# Side-chain swaps in a nanobody against a YbaK domain protein

The target is a YbaK/aminoacyl-tRNA synthetase-associated domain-containing protein from Bacillota.

Target sequence: MRVNNLRAQYIEFNNSFHTFEAAASEVKGSVNEFVKNICMIGEVGQLIVAIVKGEDRVSILRVSKVLNISHPRLITKKEVLEATGYPAGAVPSFGFEAIFLIDKKVTELEFVYTSGGSFNSLVKIHIRELLKANKGVVKRIRE

Starting nanobody, numbered sequentially and not by an antibody scheme: EVQLVESGGGVVQPGGSLRLSCVASRILSRTNLMAWYRQTPGNQRDWLATINYKGRTKYADSVKGRFTVSRDNAKNTVYLQMNSLRPEDTALYYCRDQVYDYWGQGTLVTVSS

Co-folded model of the target and the binder:
């Protein structure tokens, strides 16, 4: 995973994480600072990544309204690696070609933790740097 | 800031053809999602077709089989080929960057005898 002159902190651990609670404990942080990256495939095959706080759920209806498209489908585990370059469950919030949508509540944070591209890594990144990195569209996309 | 400029509109007889162009002022991203819409007076803009950067498309039922969207990424241009035109196709035609919500000013198509 590449940081490309962004003000961000790549953090790698000896252990794998599969929950926000486990990851937050390792960085002595709050689960409220974590985002998840929900990958979807749109009606013409476009990769859409919806970024929401770990506590929130993505609204497919709101995603379709923001882009004025038919309801996208969730990406399958089989498709994730080819589409993003990262394994399912370890997709970061930037560093690959996708349409990024960022929920408005995420932008109210100063910084977030997102996946570092593996089950044992995180990136701590300021919201302004994240928006620069992914050129995401900021809208309410959570339920 | 991306500016979109449509062209190719005009007057054509029923059954005729026109090709519309939409030129972007900047190089479009490889994630670019473009669409064509049309609008008659007093109505909302109607979606016609969408095309992604790789050229995959979807069409509204009302134009499927008669309209074809395509793109030339080297020229930052999207096209709408309209065949078998009908009087009800008379409208102002717009292109839109569907991700960032940029619109052109439109080009007028009139289908009449």

Every structure and outcome described here is computed, and none comes from measurement.

## Design 1: T31R and Q98K

Pairing T31R in CDR1 with Q98K in CDR3 is predicted to impair binding relative to the starting nanobody, which remains the incumbent, or best design so far. T31 rests against target E97 and A98. R31 forms a salt bridge with E97 and touches A98 and I99, but approaches the like charge of target K135.

Binder Q98 hydrogen-bonds to the backbone of target L67 and N68, whereas K98 keeps the N68 bond and pairs with target E43. Binder L33 also gains contact with target I99, and binder K58 with target S70. Charge repulsion may offset these gains, but this design alone cannot separate the swaps.

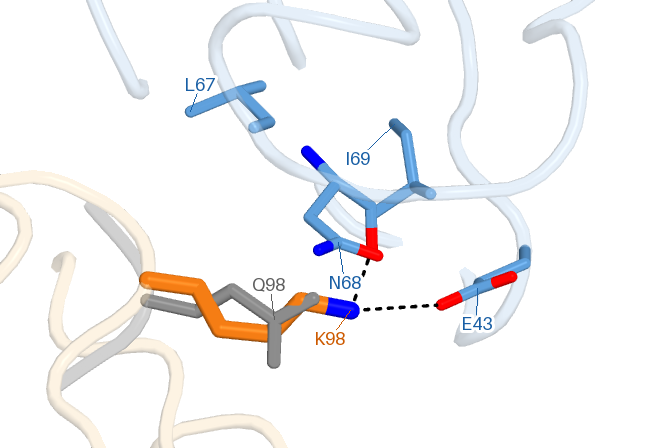
Q98K beside target E43, L67, N68 and I69, with the old side chain gray, the new one orange and target residues blue. Only one of the repeated predictions is pictured each time, with dashes for its possible hydrogen bonds; the text goes by what most predictions agree on, which may be fewer bonds.

## Design 2: T31R

With T31R alone, predicted affinity is far lower than the incumbent's. The arginine again pairs with target E97 and now hydrogen-bonds to the A98 backbone, so the contacts do not explain the loss. One possibility is competition with binder R30, which already pairs with E97. The milder loss in design 1 suggests that Q98K was helping there.

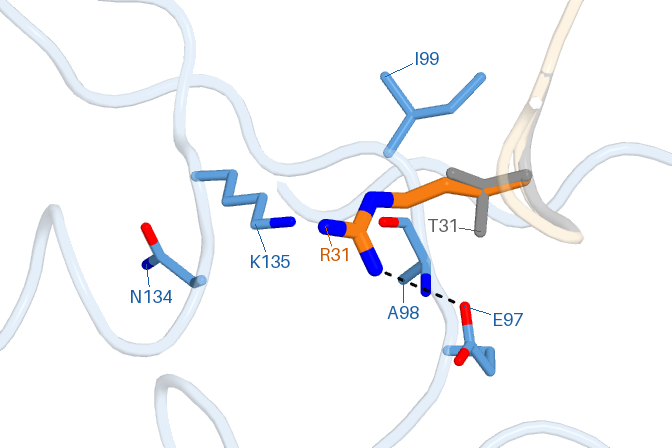
T31R among target E97, A98, I99, N134 and K135.

## Design 3: N52M

The CDR2 swap N52M underperforms in silico. N52 lies against target V44 and hydrogen-bonds to its backbone. Methionine gives up that bond and extends across V44, G45 and Q46. The wider contact brings no benefit, perhaps because the longer side chain crowds this stretch of the target.

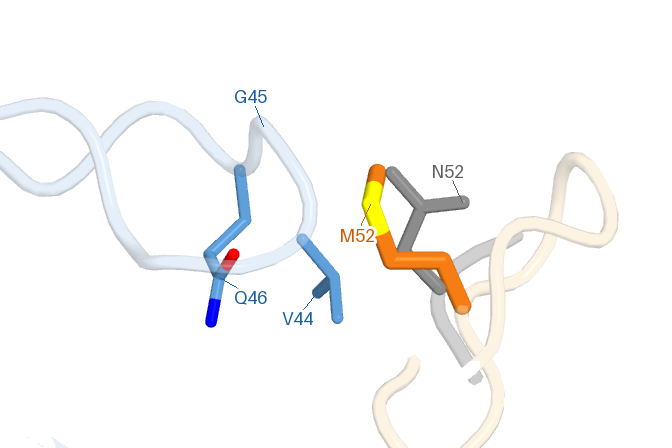
N52M next to target V44, G45 and Q46.

## Design 4: T57A

T57A, also in CDR2, leaves predicted affinity about the same, and the incumbent stays. Threonine and alanine both merely graze target V44, so the threonine hydroxyl appears dispensable. A new hydrogen bond from binder K58 to target S70 makes no evident difference.

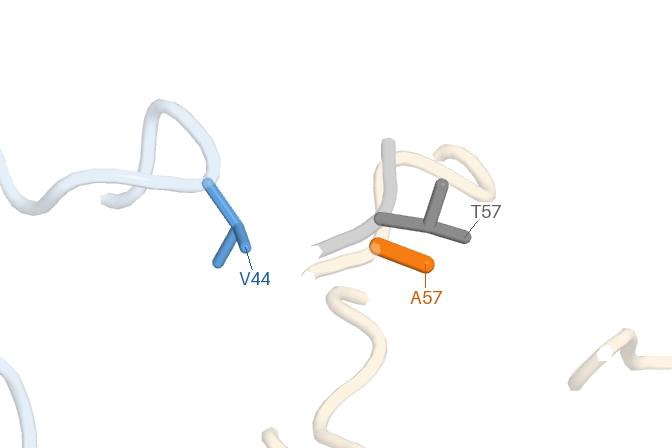
T57A near target V44.

## Design 5: T31L

The calculation strongly disfavors T31L. Where threonine sits against target E97 and A98, leucine finds no lasting contact. A larger, purely nonpolar side chain seems poorly suited to this charged part of the loop.

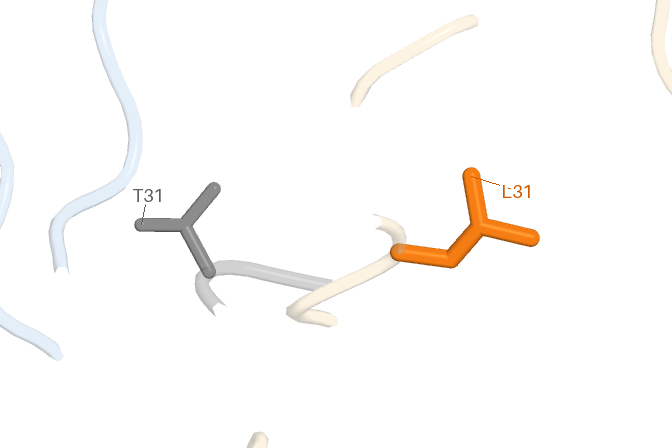
T31L, with the old binder laid onto the new pose and no target residue close enough to draw.

## Design 6: R30Y

In CDR1, R30Y is predicted to diminish binding greatly. R30 both leans on target E97 and forms a salt bridge with it, while tyrosine preserves only the packing. The likely cost is a bulky ring that offers the carboxylate no replacement polar bond in this pose.

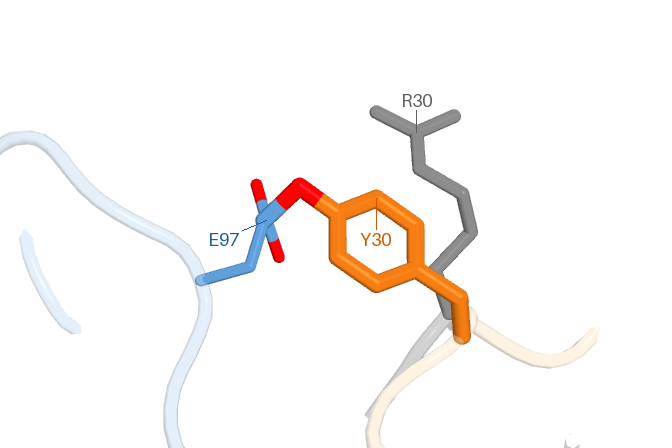
R30Y beside target E97.

## Design 7: Y100V

Predicted affinity is lower with the CDR3 swap Y100V. Tyrosine lies against target V137 and hydrogen-bonds to the backbone of target K135. Valine holds neither contact, presumably because it is too short to span the gap and has no polar tip.

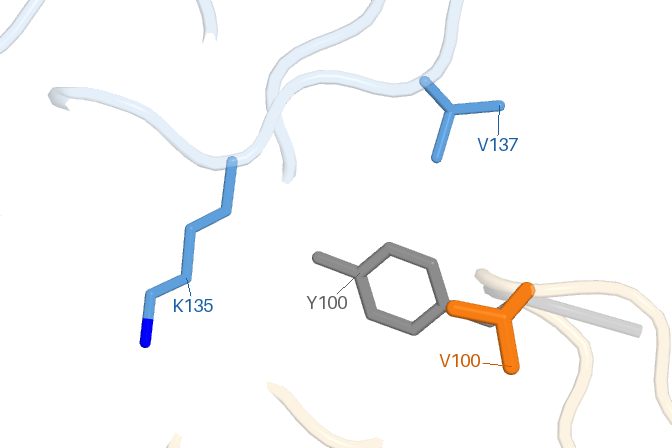
Y100V with target K135 and V137.

## Design 8: Y100F

Y100F underperforms the incumbent in silico. Phenylalanine keeps a ring against target V137 and also touches K135, but the backbone hydrogen bond is gone. Because the two side chains differ only by a hydroxyl, that group probably contributes something the ring alone cannot.

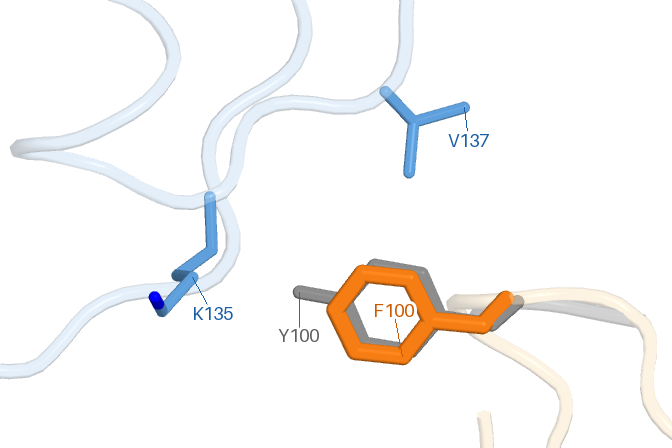
Y100F with target K135 and V137.

## Design 9: R56G

The calculation is essentially indifferent to R56G in CDR2, and the swap is not kept. Arginine rests on target V44, which glycine hardly reaches. Neither that packing nor the positive charge seems necessary in this background.

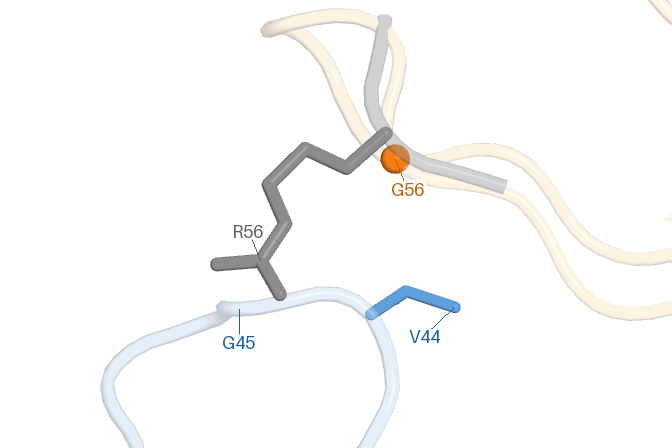
R56G near target V44 and G45.

## Design 10: N52F

N52F is predicted to impair binding severely. Asparagine fits against target V44, but the phenylalanine variant cannot be placed reliably on the target, so its contacts are unknown. Taken with N52M, the result suggests that position 52 has little room for bulk.

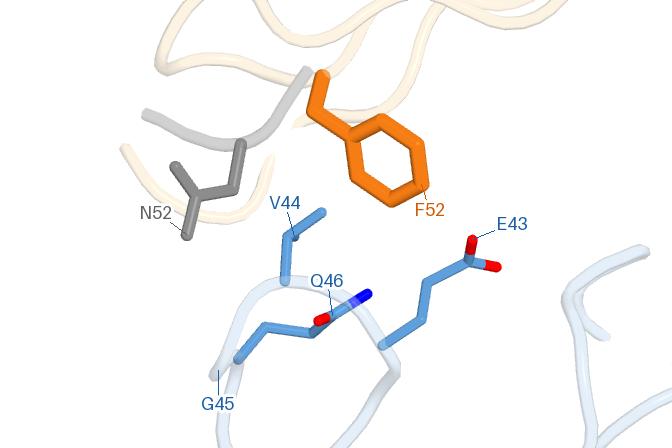
N52F with target E43, V44, G45 and Q46.

## Design 11: R30S and Q98K

Together, R30S and Q98K are predicted to improve binding, and this design becomes the incumbent. S30 replaces the salt bridge to target E97 with a hydrogen bond, leaving the carboxylate a polar partner. K98 loses the bond to the target L67 backbone but keeps the one to N68, packs against that residue and adds a salt bridge to E43. Binder K58 gains a hydrogen bond to target S70.

The new charge pair plausibly helps, as designs 1 and 2 suggest. Neither swap is tested alone, however, so the credit belongs to the pair.

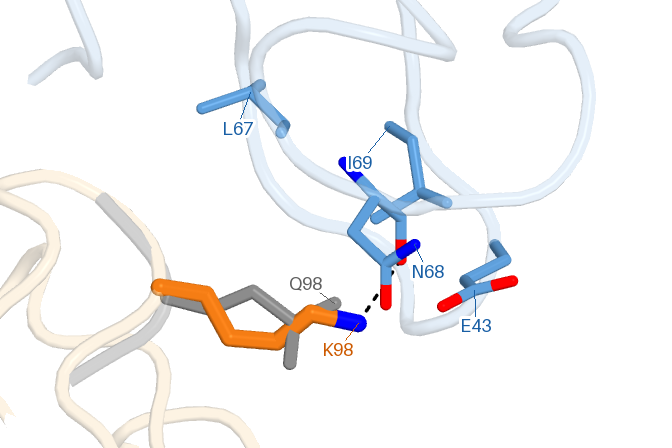
Q98K among target E43, L67, N68 and I69.

## Design 12: N52G

Added to S30 and K98, N52G outperforms the incumbent in silico and is carried forward. Glycine loses the hydrogen bond to target V44 and scarcely touches it, while binder T31 slips away from target E97 and A98. These losses do not explain the gain. Relief of crowding, or greater backbone freedom, would fit the preference for glycine over asparagine, methionine and phenylalanine.

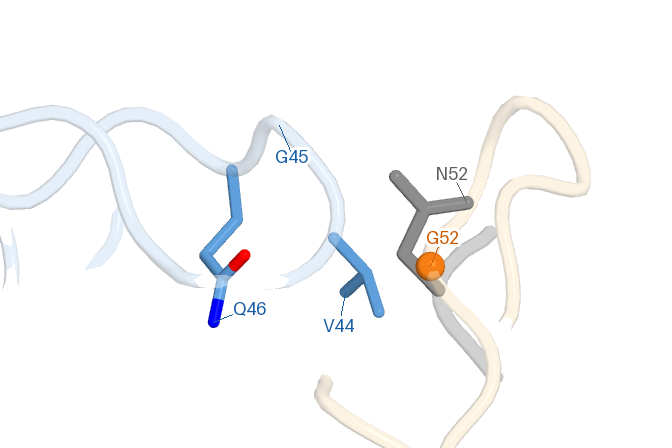
N52G next to target V44, G45 and Q46.

## Design 13: T57A

On the new incumbent, T57A produces no appreciable change in predicted affinity and is set aside. Both side chains still only brush target V44. Binder Y100 picks up packing against target K135, without apparent benefit.

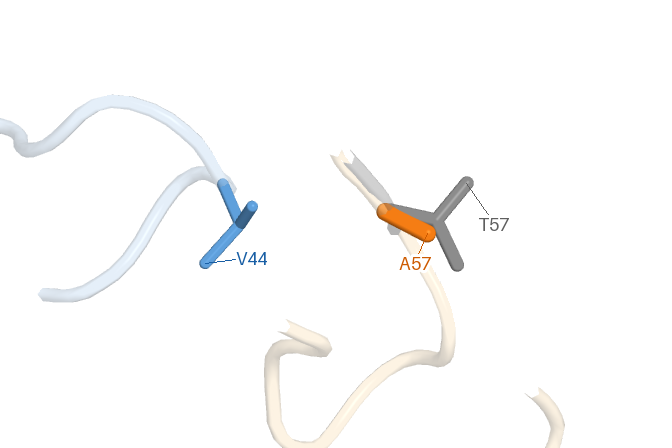
T57A beside target V44.

## Design 14: T57L

T57L is heavily disfavored by the calculation. Threonine has only glancing contact with target V44, yet leucine leaves the complex without a dependable predicted arrangement. Since alanine is tolerated, the larger side chain may disturb the shape or approach of CDR2.

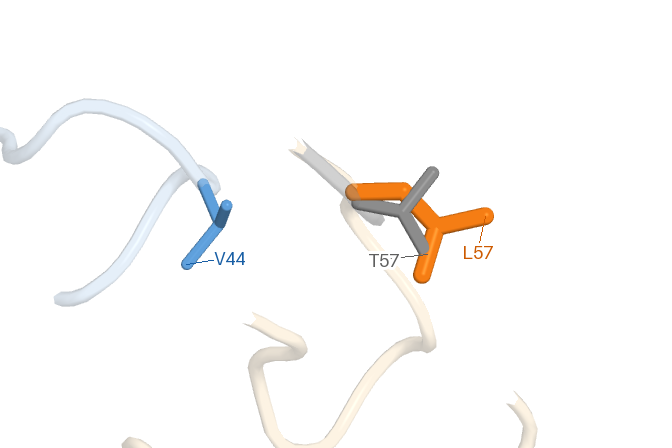
T57L near target V44, with the variant laid onto the earlier design's pose.

## Design 15: R56E

Reversing a charge with R56E makes predicted affinity much lower. Glutamate still lies against target V44 and adds a hydrogen bond to the G45 backbone, and binder T31 regains contact with target A98. The contacts therefore do not account for the result. Because glycine is tolerated in design 9, the trouble may be the added negative charge near a target loop that carries E43.

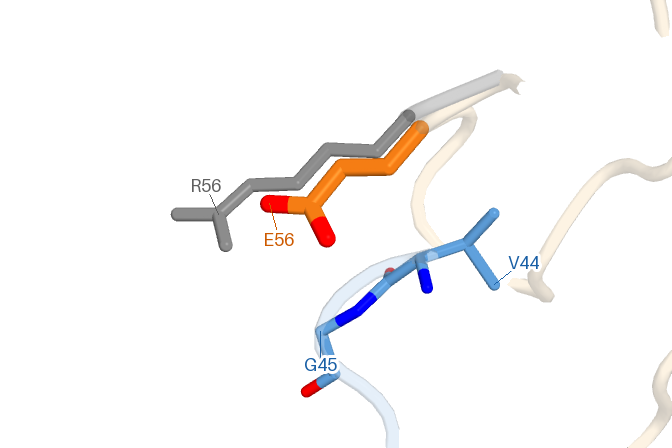
R56E with target V44 and G45.

## Design 16: I51F and K98I

Combining I51F in CDR2 with K98I in CDR3 is predicted to diminish binding sharply. No trustworthy pose emerges. Isoleucine cannot reproduce the salt bridge from K98 to target E43 or its side-chain hydrogen bonding. Binder I51 only skims target V44, but a ring there could distort CDR2. Either swap, or both, may be responsible.

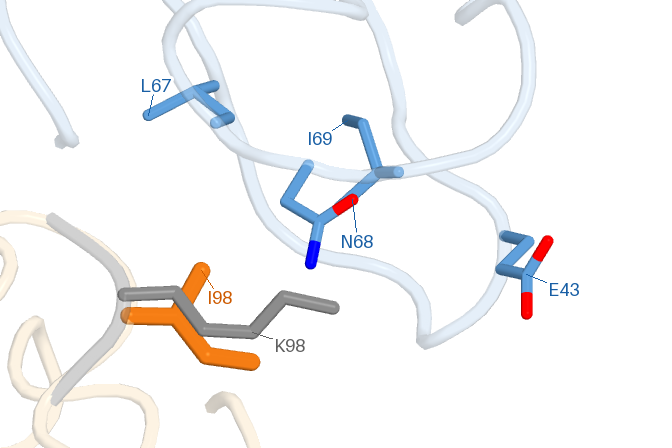
K98I with target E43, L67, N68 and I69.

## Design 17: T31R

On the incumbent carrying S30, G52 and K98, T31R is predicted to boost binding and is kept. T31 here hardly reaches target A98 and I99. R31 forms a salt bridge with target E97, lies against E97 and K135, and hydrogen-bonds to the N134 backbone. Binder S30 gives up its own bond to E97.

The same swap is strongly disfavored in design 2. With R30 gone, R31 may be free to serve as the sole positive partner of E97, although the backgrounds also differ at positions 52 and 98. The value of a swap depends on the sequence that receives it.

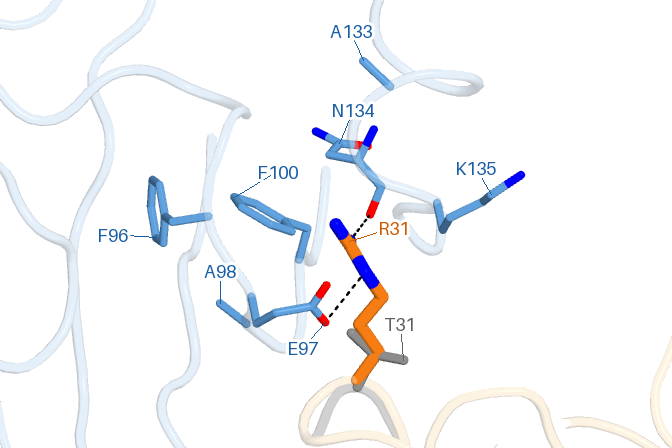
T31R among target residues including E97, A98, N134 and K135.

## The combined swaps: R30S, T31R, N52G and Q98K

Design 17 is the best overall, with a confidently modelled interface and a predicted affinity far higher than that of the starting nanobody.

Final sequence: EVQLVESGGGVVQPGGSLRLSCVASRILSSRNLMAWYRQTPGNQRDWLATIGYKGRTKYADSVKGRFTVSRDNAKNTVYLQMNSLRPEDTALYYCRDKVYDYWGQGTLVTVSS

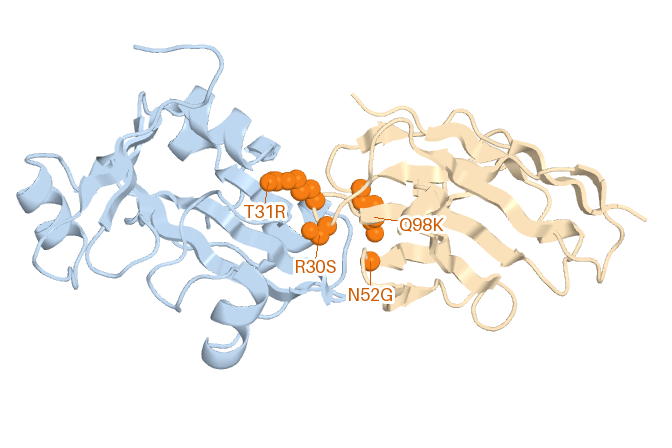
The final complex, with the target pale blue, the binder pale orange and side chains that differ from the start as orange spheres.

## What this target wants from a binder

The predictions favor positive side chains facing two target glutamates: binder R31 at E97, and binder K58 and K98 at E43. The lysines also hydrogen-bond to target S70 and the N68 backbone, respectively. R31 is favored only in the background containing S30, G52 and K98. At binder position 100, tyrosine is preferred, with a ring for target V137 and a hydroxyl for the K135 backbone.

Binder L33, Y37, T50 and V99 meet target Q46, N68, V44 and I99, respectively, though alternatives at these positions are untested. Binder R56 also rests on V44 but appears replaceable by glycine.

Near target V44, the calculation favors small side chains: glycine at binder position 52, and threonine or alanine at 57. It disfavors bulk at either position, glutamate at 56, tyrosine at 30, leucine at 31, and adjacent arginines at 30 and 31.